Scientist: The target is dTTP/UTP pyrophosphatase from Eubacteriales.

Target sequence: MVTIWLGSGRMLVLASASPRRAMLLEAEGFSFIRVEADVSEVLPQGISPESAVKGLALRKAQAGLNRWLNHGGSREDIILGADTIVVLNQQILGKPRDEEEAEAMLTALSGQTHYVYTGVALVNGAGRQECGAVCTAVFFRSLTHEEILEYIATGEPVDKAGAYGIQGLGGHLVDHYEGSLSNVIGLPMEYVKERLSVWGMGLGDIALHEVKDGLPSVKGST

Starting binder: MSRKERVLKELIEKYKEKGTSEEALRDAFREVFREYRKKGLLKEMKDAITFYFFMLNEVRAKNQ

In silico complex, binder last:
Amino acid sequence: MVTIWLGSGRMLVLASASPRRAMLLEAEGFSFIRVEADVSEVLPQGISPESAVKGLALRKAQAGLNRWLNHGGSREDIILGADTIVVLNQQILGKPRDEEEAEAMLTALSGQTHYVYTGVALVNGAGRQECGAVCTAVFFRSLTHEEILEYIATGEPVDKAGAYGIQGLGGHLVDHYEGSLSNVIGLPMEYVKERLSVWGMGLGDIALHEVKDGLPSVKGST
Amino acid sequence: MSRKERVLKELIEKYKEKGTSEEALRDAFREVFREYRKKGLLKEMKDAITFYFFMLNEVRAKNQ
């Protein structure tokens, strides 16, 4: 099935520098423009994981909106902002500062269940906004210290919350997950598609081609 | 007192000795982490590791 976007003439704008988020949107057949949305990621003391990702997603979406409008964007264009965190025992794990922090994070995650939250925010220049959060439970295998050091040596942990990436070599650290896999990668595409459809940016179908669930084929007209 | 609780107390005490900055916290954690890694006892550090990342977030929020 070939999915052709039959939008309202409005642009989708991704307010994120994440290549993984861009790849996920592209794989689902969305056309979009990227803008960077550099914002403070400092969180209030005692904030819940859900509130944290929703707040940061909205913060990024608003920054992206301001930048987009300043460069001639339409106030009807839809800005998507997102933020992803790893939570273990109610504590947010950020990106490791060095290899020793990566070792500590992976040691703590070993044999445990942790939660990946992604906040998703949609805003436009006409004052419409929403945000929500999606949570996936991820179950790590029990890891030996040698396995942890070998994974760190790949360099993969450096830019990732919780010191691992499920889509790369870090997939071997995971026993299983419950919930959205794309959420763990960086953007819960099931949720994003639903919310964009509510905003009038649904993907249209043409009966001449098909895209199977779970492994979307990107058919670019952009 | 369990070993995990003892490790956590050791981390807190070392942090207080070094001050209250983010770097003091990181230095305290590094010393304790390396000690227990050398002993082959990193499993005993899971609570201390969780506390460390909690405190990093709190210190960064306070310094904003």
């Amino acid at each position: 099935m070939v999915t052709i976007w039959l939008g309202s003439g409005r642009m989708l704008v991704l307010a994120s520098a994440s290549p993984r988020r861009a790849m996920l949107l592209e794989a689902e057949g969305f056309s979009f423009i990227r803008v960077e949305a550099d914002v403070s990621e400092v969180l209030p003391q005692g904030i819940s994981p859900e509130s944290a990702v929703k707040g940061l997603a909205l913060r990024k979406a608003q920054a992206g909106l301001n930048r987009w409008l300043n460069h001639g964007g339409s106030r009807e264009d839809i800005i998507l902002g997102a933020d992803t965190i790893v939570v273990l025992n109610q504590q947010i794990l950020g990106k490791p500062r060095d290899e020793e922090e990566a070792e500590a994070m992976l040691t703590a995650l070993s044999g445990q269940t942790h939660y990946v939250y992604t906040g998703v925010a949609l805003v436009n220049g006409a004052g419409r906004q929403e945000c929500g959060a999606v949570c996936t439970a991820v179950f790590f295998r029990s890891l030996t210290h040698e396995e942890i050091l070998e994974y760190i040596a790949t360099g993969e942990p450096v830019d990732k919350a919780g010191a691992y990436g499920i889509q790369g070599l870090g997939g071997h650290l995971v026993d299983h997950y419950e919930g959205s896999l794309s959420n763990v990668i960086g953007l819960p595409m099931e949720y994003v598609k639903e919310r964009l459809s509510v905003w009038g940016m649904g993907l249209g179908d043409i009966a001449l081609h098909e895209v199977k669930d779970g492994l979307p084929s990107v058919k670019g007209s952009t | 007192m369990s070993r995990k609780e003892r490790v956590l107390k050791e981390l807190i005490e070392k942090y207080k000795e070094k001050g209250t900055s983010e770097e003091a916290l990181r230095d305290a954690f590094r010393e304790v982490f390396r000690e227990y890694r050398k002993k082959g006892l990193l499993k005993e550090m899971k609570d201390a590791i969780t506390f460390y990342f909690f405190m990093l977030n709190e210190v960064r929020a306070k310094n904003q």

Colleague: All structures and binding changes here are computed predictions, not measurements.

Scientist: Do F33->Y, R37->K and T50->K together disrupt the binder's association with the target?

Colleague: Yes, predicted association is severely disrupted. Originally, F33 rests against target E103 and A104, R37 forms salt bridges with target E100 and E103, and T50 touches target Q91. The variant has no reliable pose, and no substitution can be singled out.

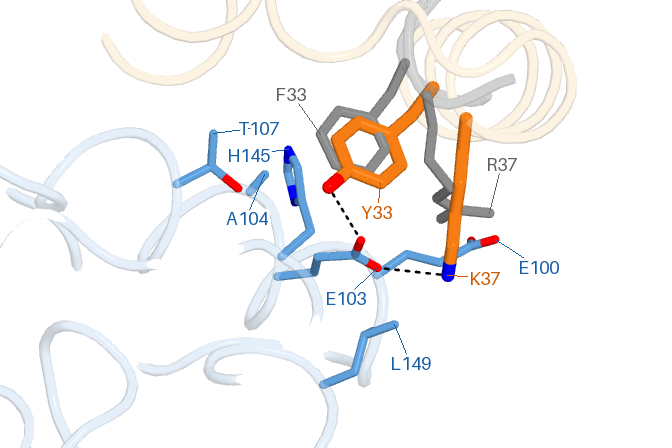
F33->Y and R37->K near target E100, E103, A104 and H145, with old side chains gray, new ones orange and target residues blue. Only one of the repeated predictions is pictured each time, with dashes for its possible hydrogen bonds; a bond that most other predictions lack is treated as absent in the text.

Scientist: Does F33->W alone make it a weaker binder?

Colleague: Yes, much weaker in the prediction, with no dependable placement. The larger ring may not fit over target E103 and A104 with the binder's neighboring side chains as they are.

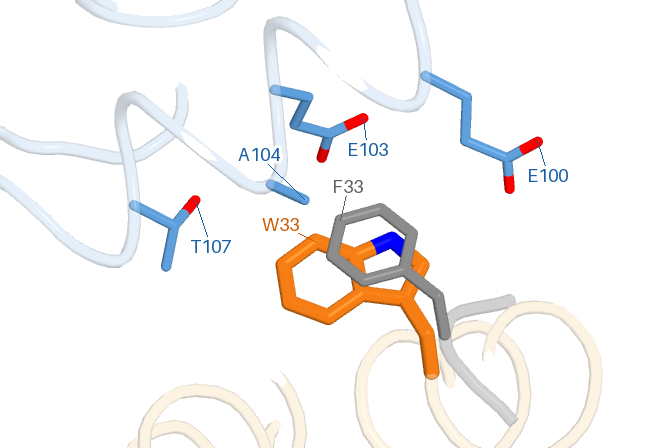
F33->W beside target E100, E103, A104 and T107.

Scientist: What's the effect of N57->G, E58->Y and Q64->R?

Colleague: Negative, and the predicted drop is large. N57 hydrogen-bonds to the backbone of target I92, E58 hydrogen-bonds to target Q45, and Q64 touches target V42. Glycine has no side chain for that bond and can loosen a helix, though the new pose is too uncertain to confirm this.

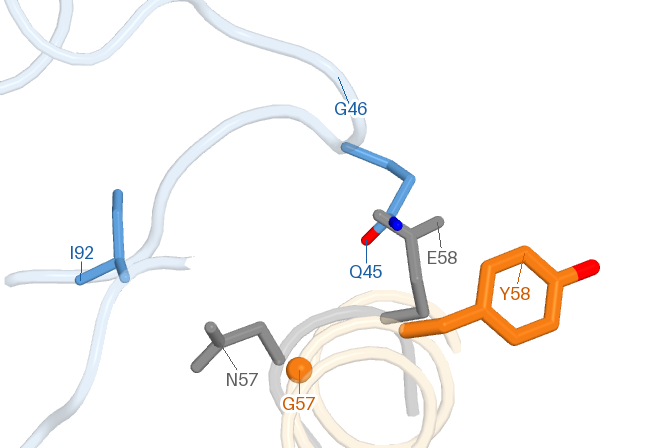
E58->Y and N57->G near target Q45, G46 and I92.

Scientist: I was wondering whether R26->Q, K46->V and L56->H make it a weaker binder.

Colleague: Yes, a far weaker one is predicted, without a credible pose. R26 pairs with target E101, which L56 only grazes, while K46 lies against target A108 and hydrogen-bonds to the target's S110 backbone. Glutamine lacks the charge and valine the hydrogen-bond donor, so either might contribute.

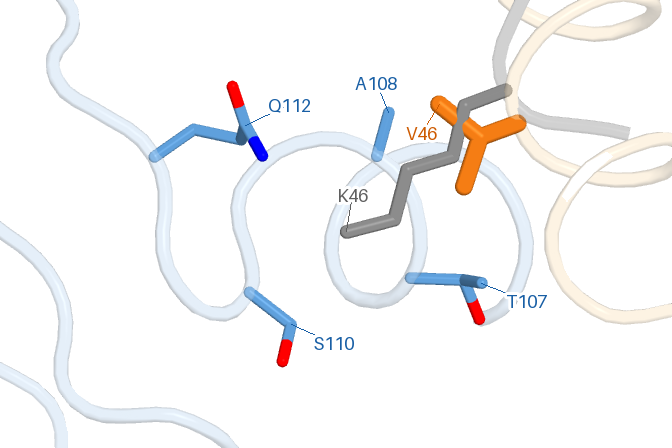
K46->V near target T107, A108, S110 and Q112.

Scientist: Do E22->D, F33->Y and T50->E disrupt association?

Colleague: Yes, heavily, in the model, which finds no settled arrangement. Aspartate shortens the side chain that pairs with target R97, and glutamate puts a charge where T50 meets target Q91. F33->Y has now appeared in two unfavorable variants, but never alone.

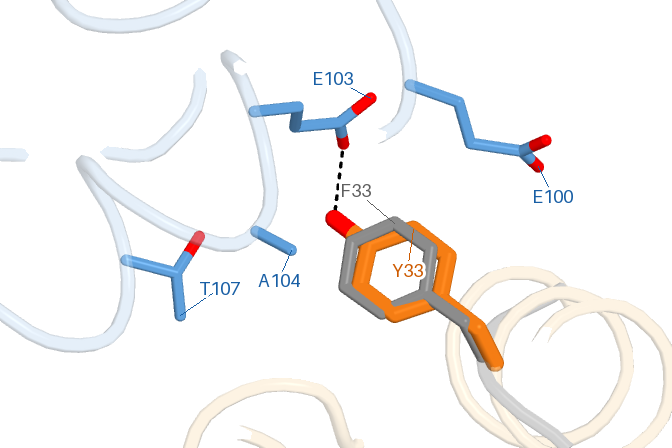
F33->Y beside target E100, E103, A104 and T107.

Scientist: Do L42->Y, E58->D and R60->K weaken binding?

Colleague: Yes, predicted binding is much weaker. L42 sits against target H145, E58 bonds to target Q45, and R60 just brushes target V42. Tyrosine might crowd its site or aspartate fall short, but there is no trustworthy pose to check.

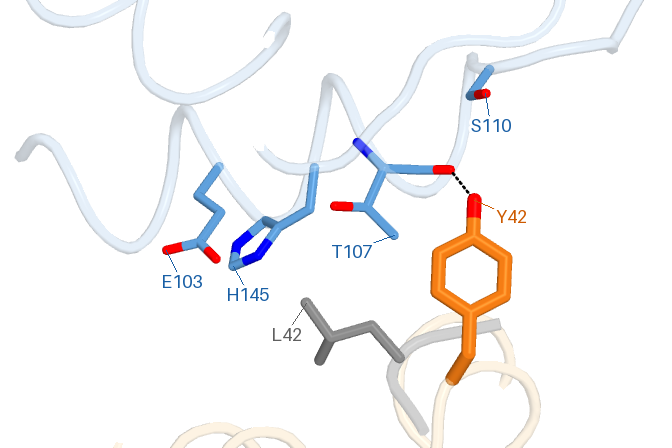
L42->Y near target E103, T107, S110 and H145.

Scientist: What does Q64->R do by itself?

Colleague: Negative, though the predicted loss is milder than the earlier ones. Both side chains touch target V42 from the binder's tail, so the contacts don't explain it.

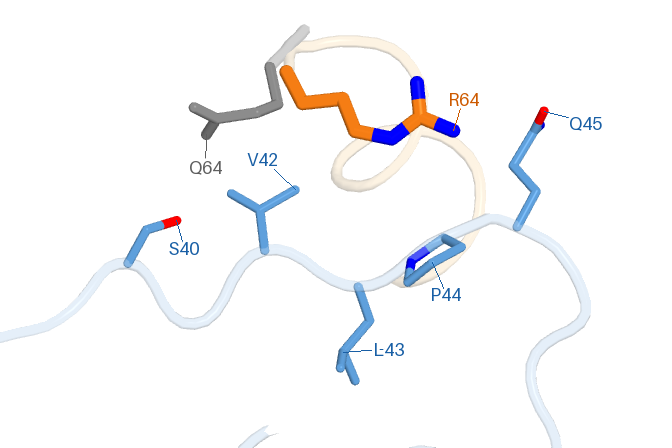
Q64->R near target V42, L43, P44 and Q45.

Scientist: Might K18->L make this a weaker binder?

Colleague: Yes, far weaker by prediction, with no convincing pose. K18, in the binder's first helix, has no lasting contact with the target, so any effect is presumably indirect.

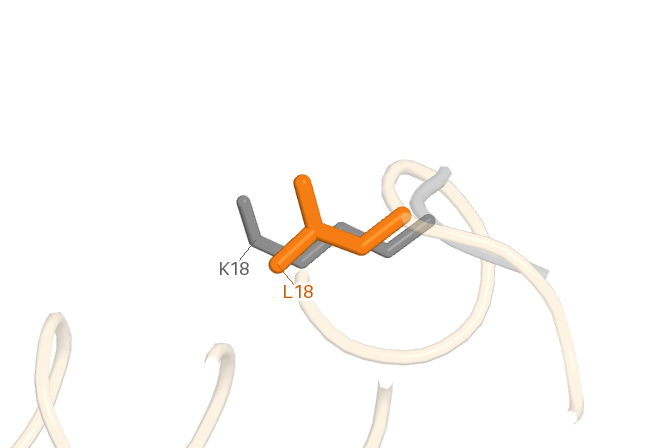
K18->L overlaid on the earlier design's pose, with no target residue close enough to draw.

Scientist: Does F53->W disrupt association?

Colleague: Yes, the predicted disruption is large. F53, in the third helix, nestles against target L93, E101 and M105. Tryptophan keeps L93 and M105 but loses E101, suggesting that the bigger ring suits this largely hydrophobic patch less well.

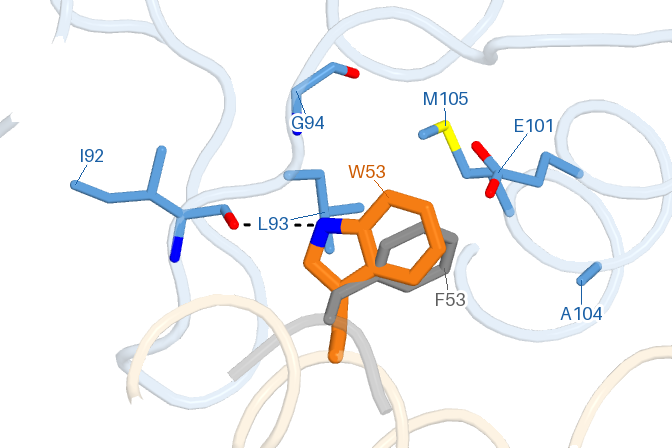
F53->W among target L93, E101, A104 and M105.

Scientist: Is the binder weaker with F53->R?

Colleague: Yes, it is expected to be much weaker, and its placement becomes uncertain. Target E101 offers an opposite charge, but putting arginine against target L93 and M105 is probably costly. The starting design is still the current lead.

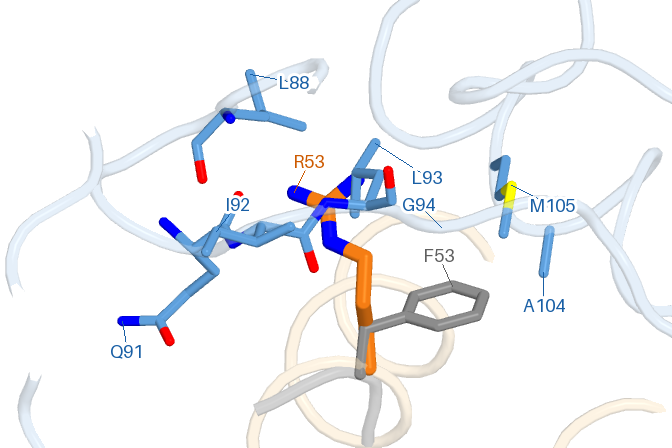
F53->R overlaid on the earlier design's pose, near target L93, A104 and M105.

Scientist: What's the effect of I49->A?

Colleague: Positive, as predicted binding improves. I49 touches target A104, T107 and A108, whereas alanine touches only A104. Elsewhere, binder M45 reaches target H145, K46 bonds to the target's T107 backbone, and F53 gains target A104. The smaller side chain may let the helix settle closer, apparently outweighing the loss of R26's salt bridge to target E101 and E58's contacts with target Q45. This becomes the current lead.

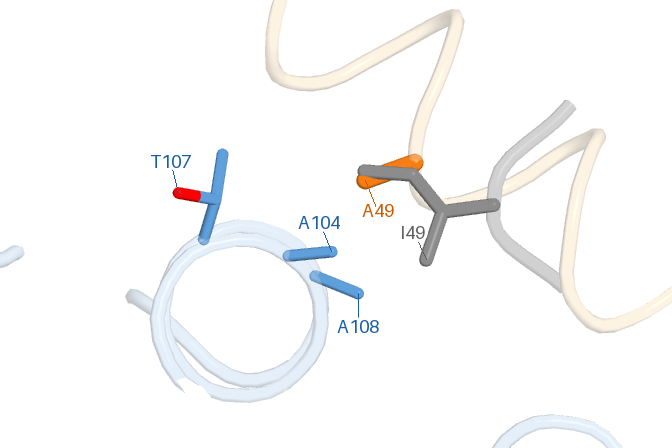
I49->A facing target A104, T107 and A108.

Scientist: I wonder whether adding K16->E, F33->W and F54->S makes it weaker.

Colleague: Not weaker; stronger, in fact, according to the prediction, and all three are carried forward. W33 keeps the packing on target E103 and A104, adds target T107, and hydrogen-bonds to E103. S54 touches target Q91 as F54 did, and position 16 makes no stable contact either way.

Scientist: How does that square with F33->W earlier?

Colleague: Perhaps A49 leaves room near target T107 that isoleucine occupied. That is an inference, and none of these three substitutions can take the credit alone.

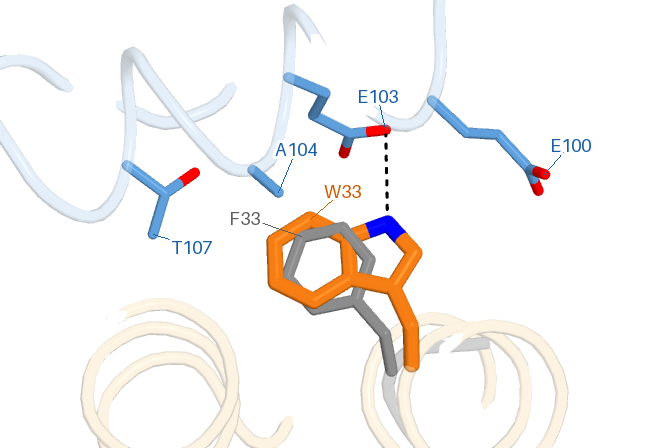
F33->W next to target E100, E103, A104 and T107.

Scientist: Do W33->N, F53->V and Q64->T disrupt association?

Colleague: Yes, greatly, in the prediction, and the binder shifts. N33 keeps the hydrogen bond to target E103 but none of the ring's packing. V53 loses target L93 and E101, and T64 lets go of target Q45. Binder E22 and R26 gain salt bridges while R34 and R37 lose theirs. Removing both aromatic rings is a plausible cause.

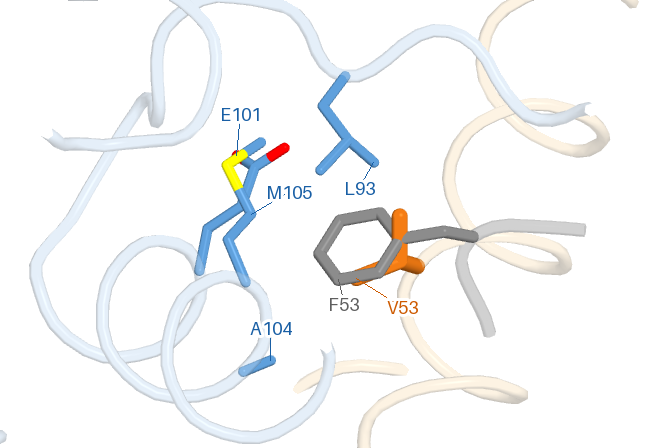
F53->V near target L93, E101, A104 and M105.

Scientist: Does F53->M make it a weaker binder?

Colleague: Yes, predicted binding falls sharply. Methionine keeps target L93, A104 and M105 but loses E101. Binder K46 also loses its bond to the target's T107 backbone, although R26 regains target E101. Hydrophobicity alone seems insufficient, and phenylalanine's size and flat shape probably matter.

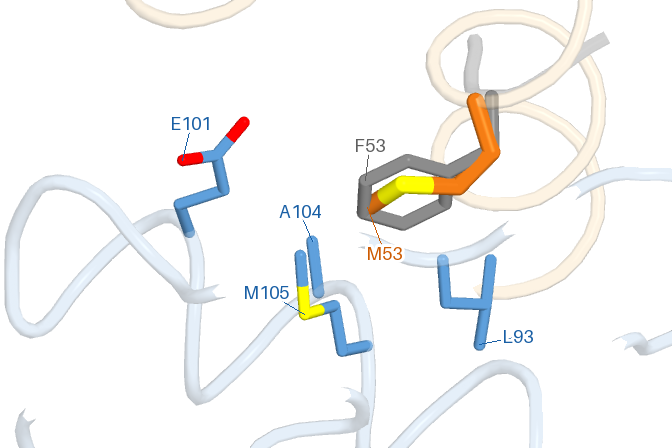
F53->M among target L93, E101, A104 and M105.

Scientist: And the effect of R37->K?

Colleague: Positive in the model, making this the current lead. Like arginine, lysine lies against target E103 and H145 and forms a salt bridge with E103. Binder W33 loses its hydrogen bond to E103, so the contacts don't account for the gain. It does suggest that R37->K need not have been the problem in the first variant.

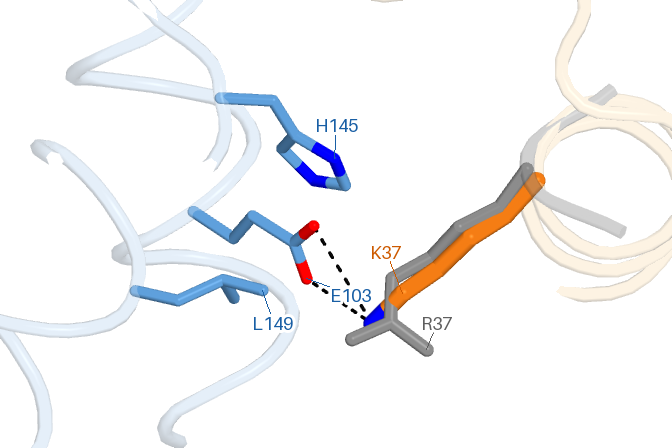
R37->K near target E103, H145 and L149.

Scientist: Could you tell me whether W33->Y makes it weaker?

Colleague: Yes, a far weaker binder is predicted. W33 spreads across target E100, E103, A104 and T107. Tyrosine hydrogen-bonds to E103 and T107 but packs only against E103, and binder R30 gains a salt bridge with target D98. The added polar contacts apparently cannot replace broad packing.

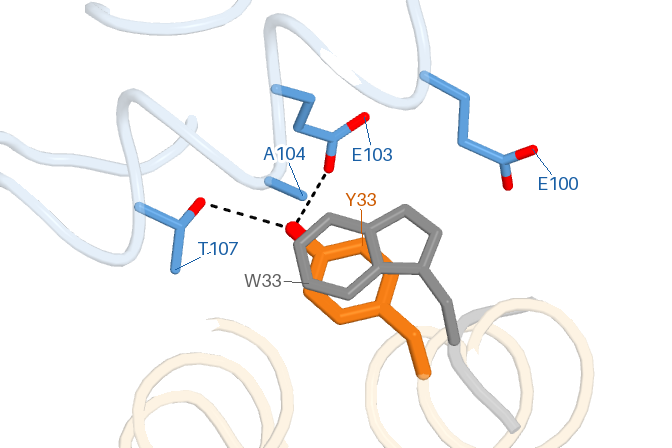
W33->Y beside target E100, E103, A104 and T107.

Scientist: Which design is best overall?

Colleague: The one combining K16->E, F33->W, R37->K, I49->A and F54->S. Its modelled interface is confident, and its predicted binding is far better than the starting design's.

Final binder: MSRKERVLKELIEKYEEKGTSEEALRDAFREVWREYKKKGLLKEMKDAATFYFSMLNEVRAKNQ

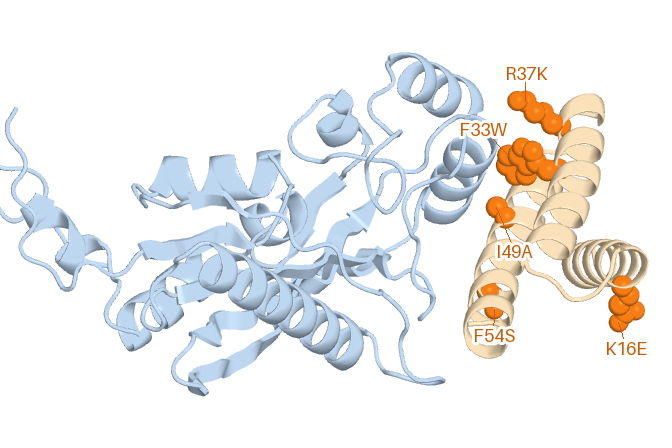
The final complex, with the target pale blue, the binder pale orange and side chains that differ from the start as orange spheres.

Scientist: So what does this target want from a binder?

Colleague: The predictions favor close packing around target A104, using binder F29, a small alanine at 49 and phenylalanine at 53, which also covers target L93, E101 and M105. Tryptophan suits position 33, though only in designs that also carry A49, E16 and S54.

Around that core, the favored design sets positive side chains against the target's glutamates: R26 with E101, R30 and R34 with E100, and K37 with E103. Binder Y52 hydrogen-bonds to target E101, while K46 and N57 bond to the target's backbone, though their individual contributions are untested.

The predictions argue against tryptophan, arginine or methionine at 53, trading W33's packing for tyrosine's hydrogen bonds, arginine at 64, and leucine at 18, even though that position makes no steady contact.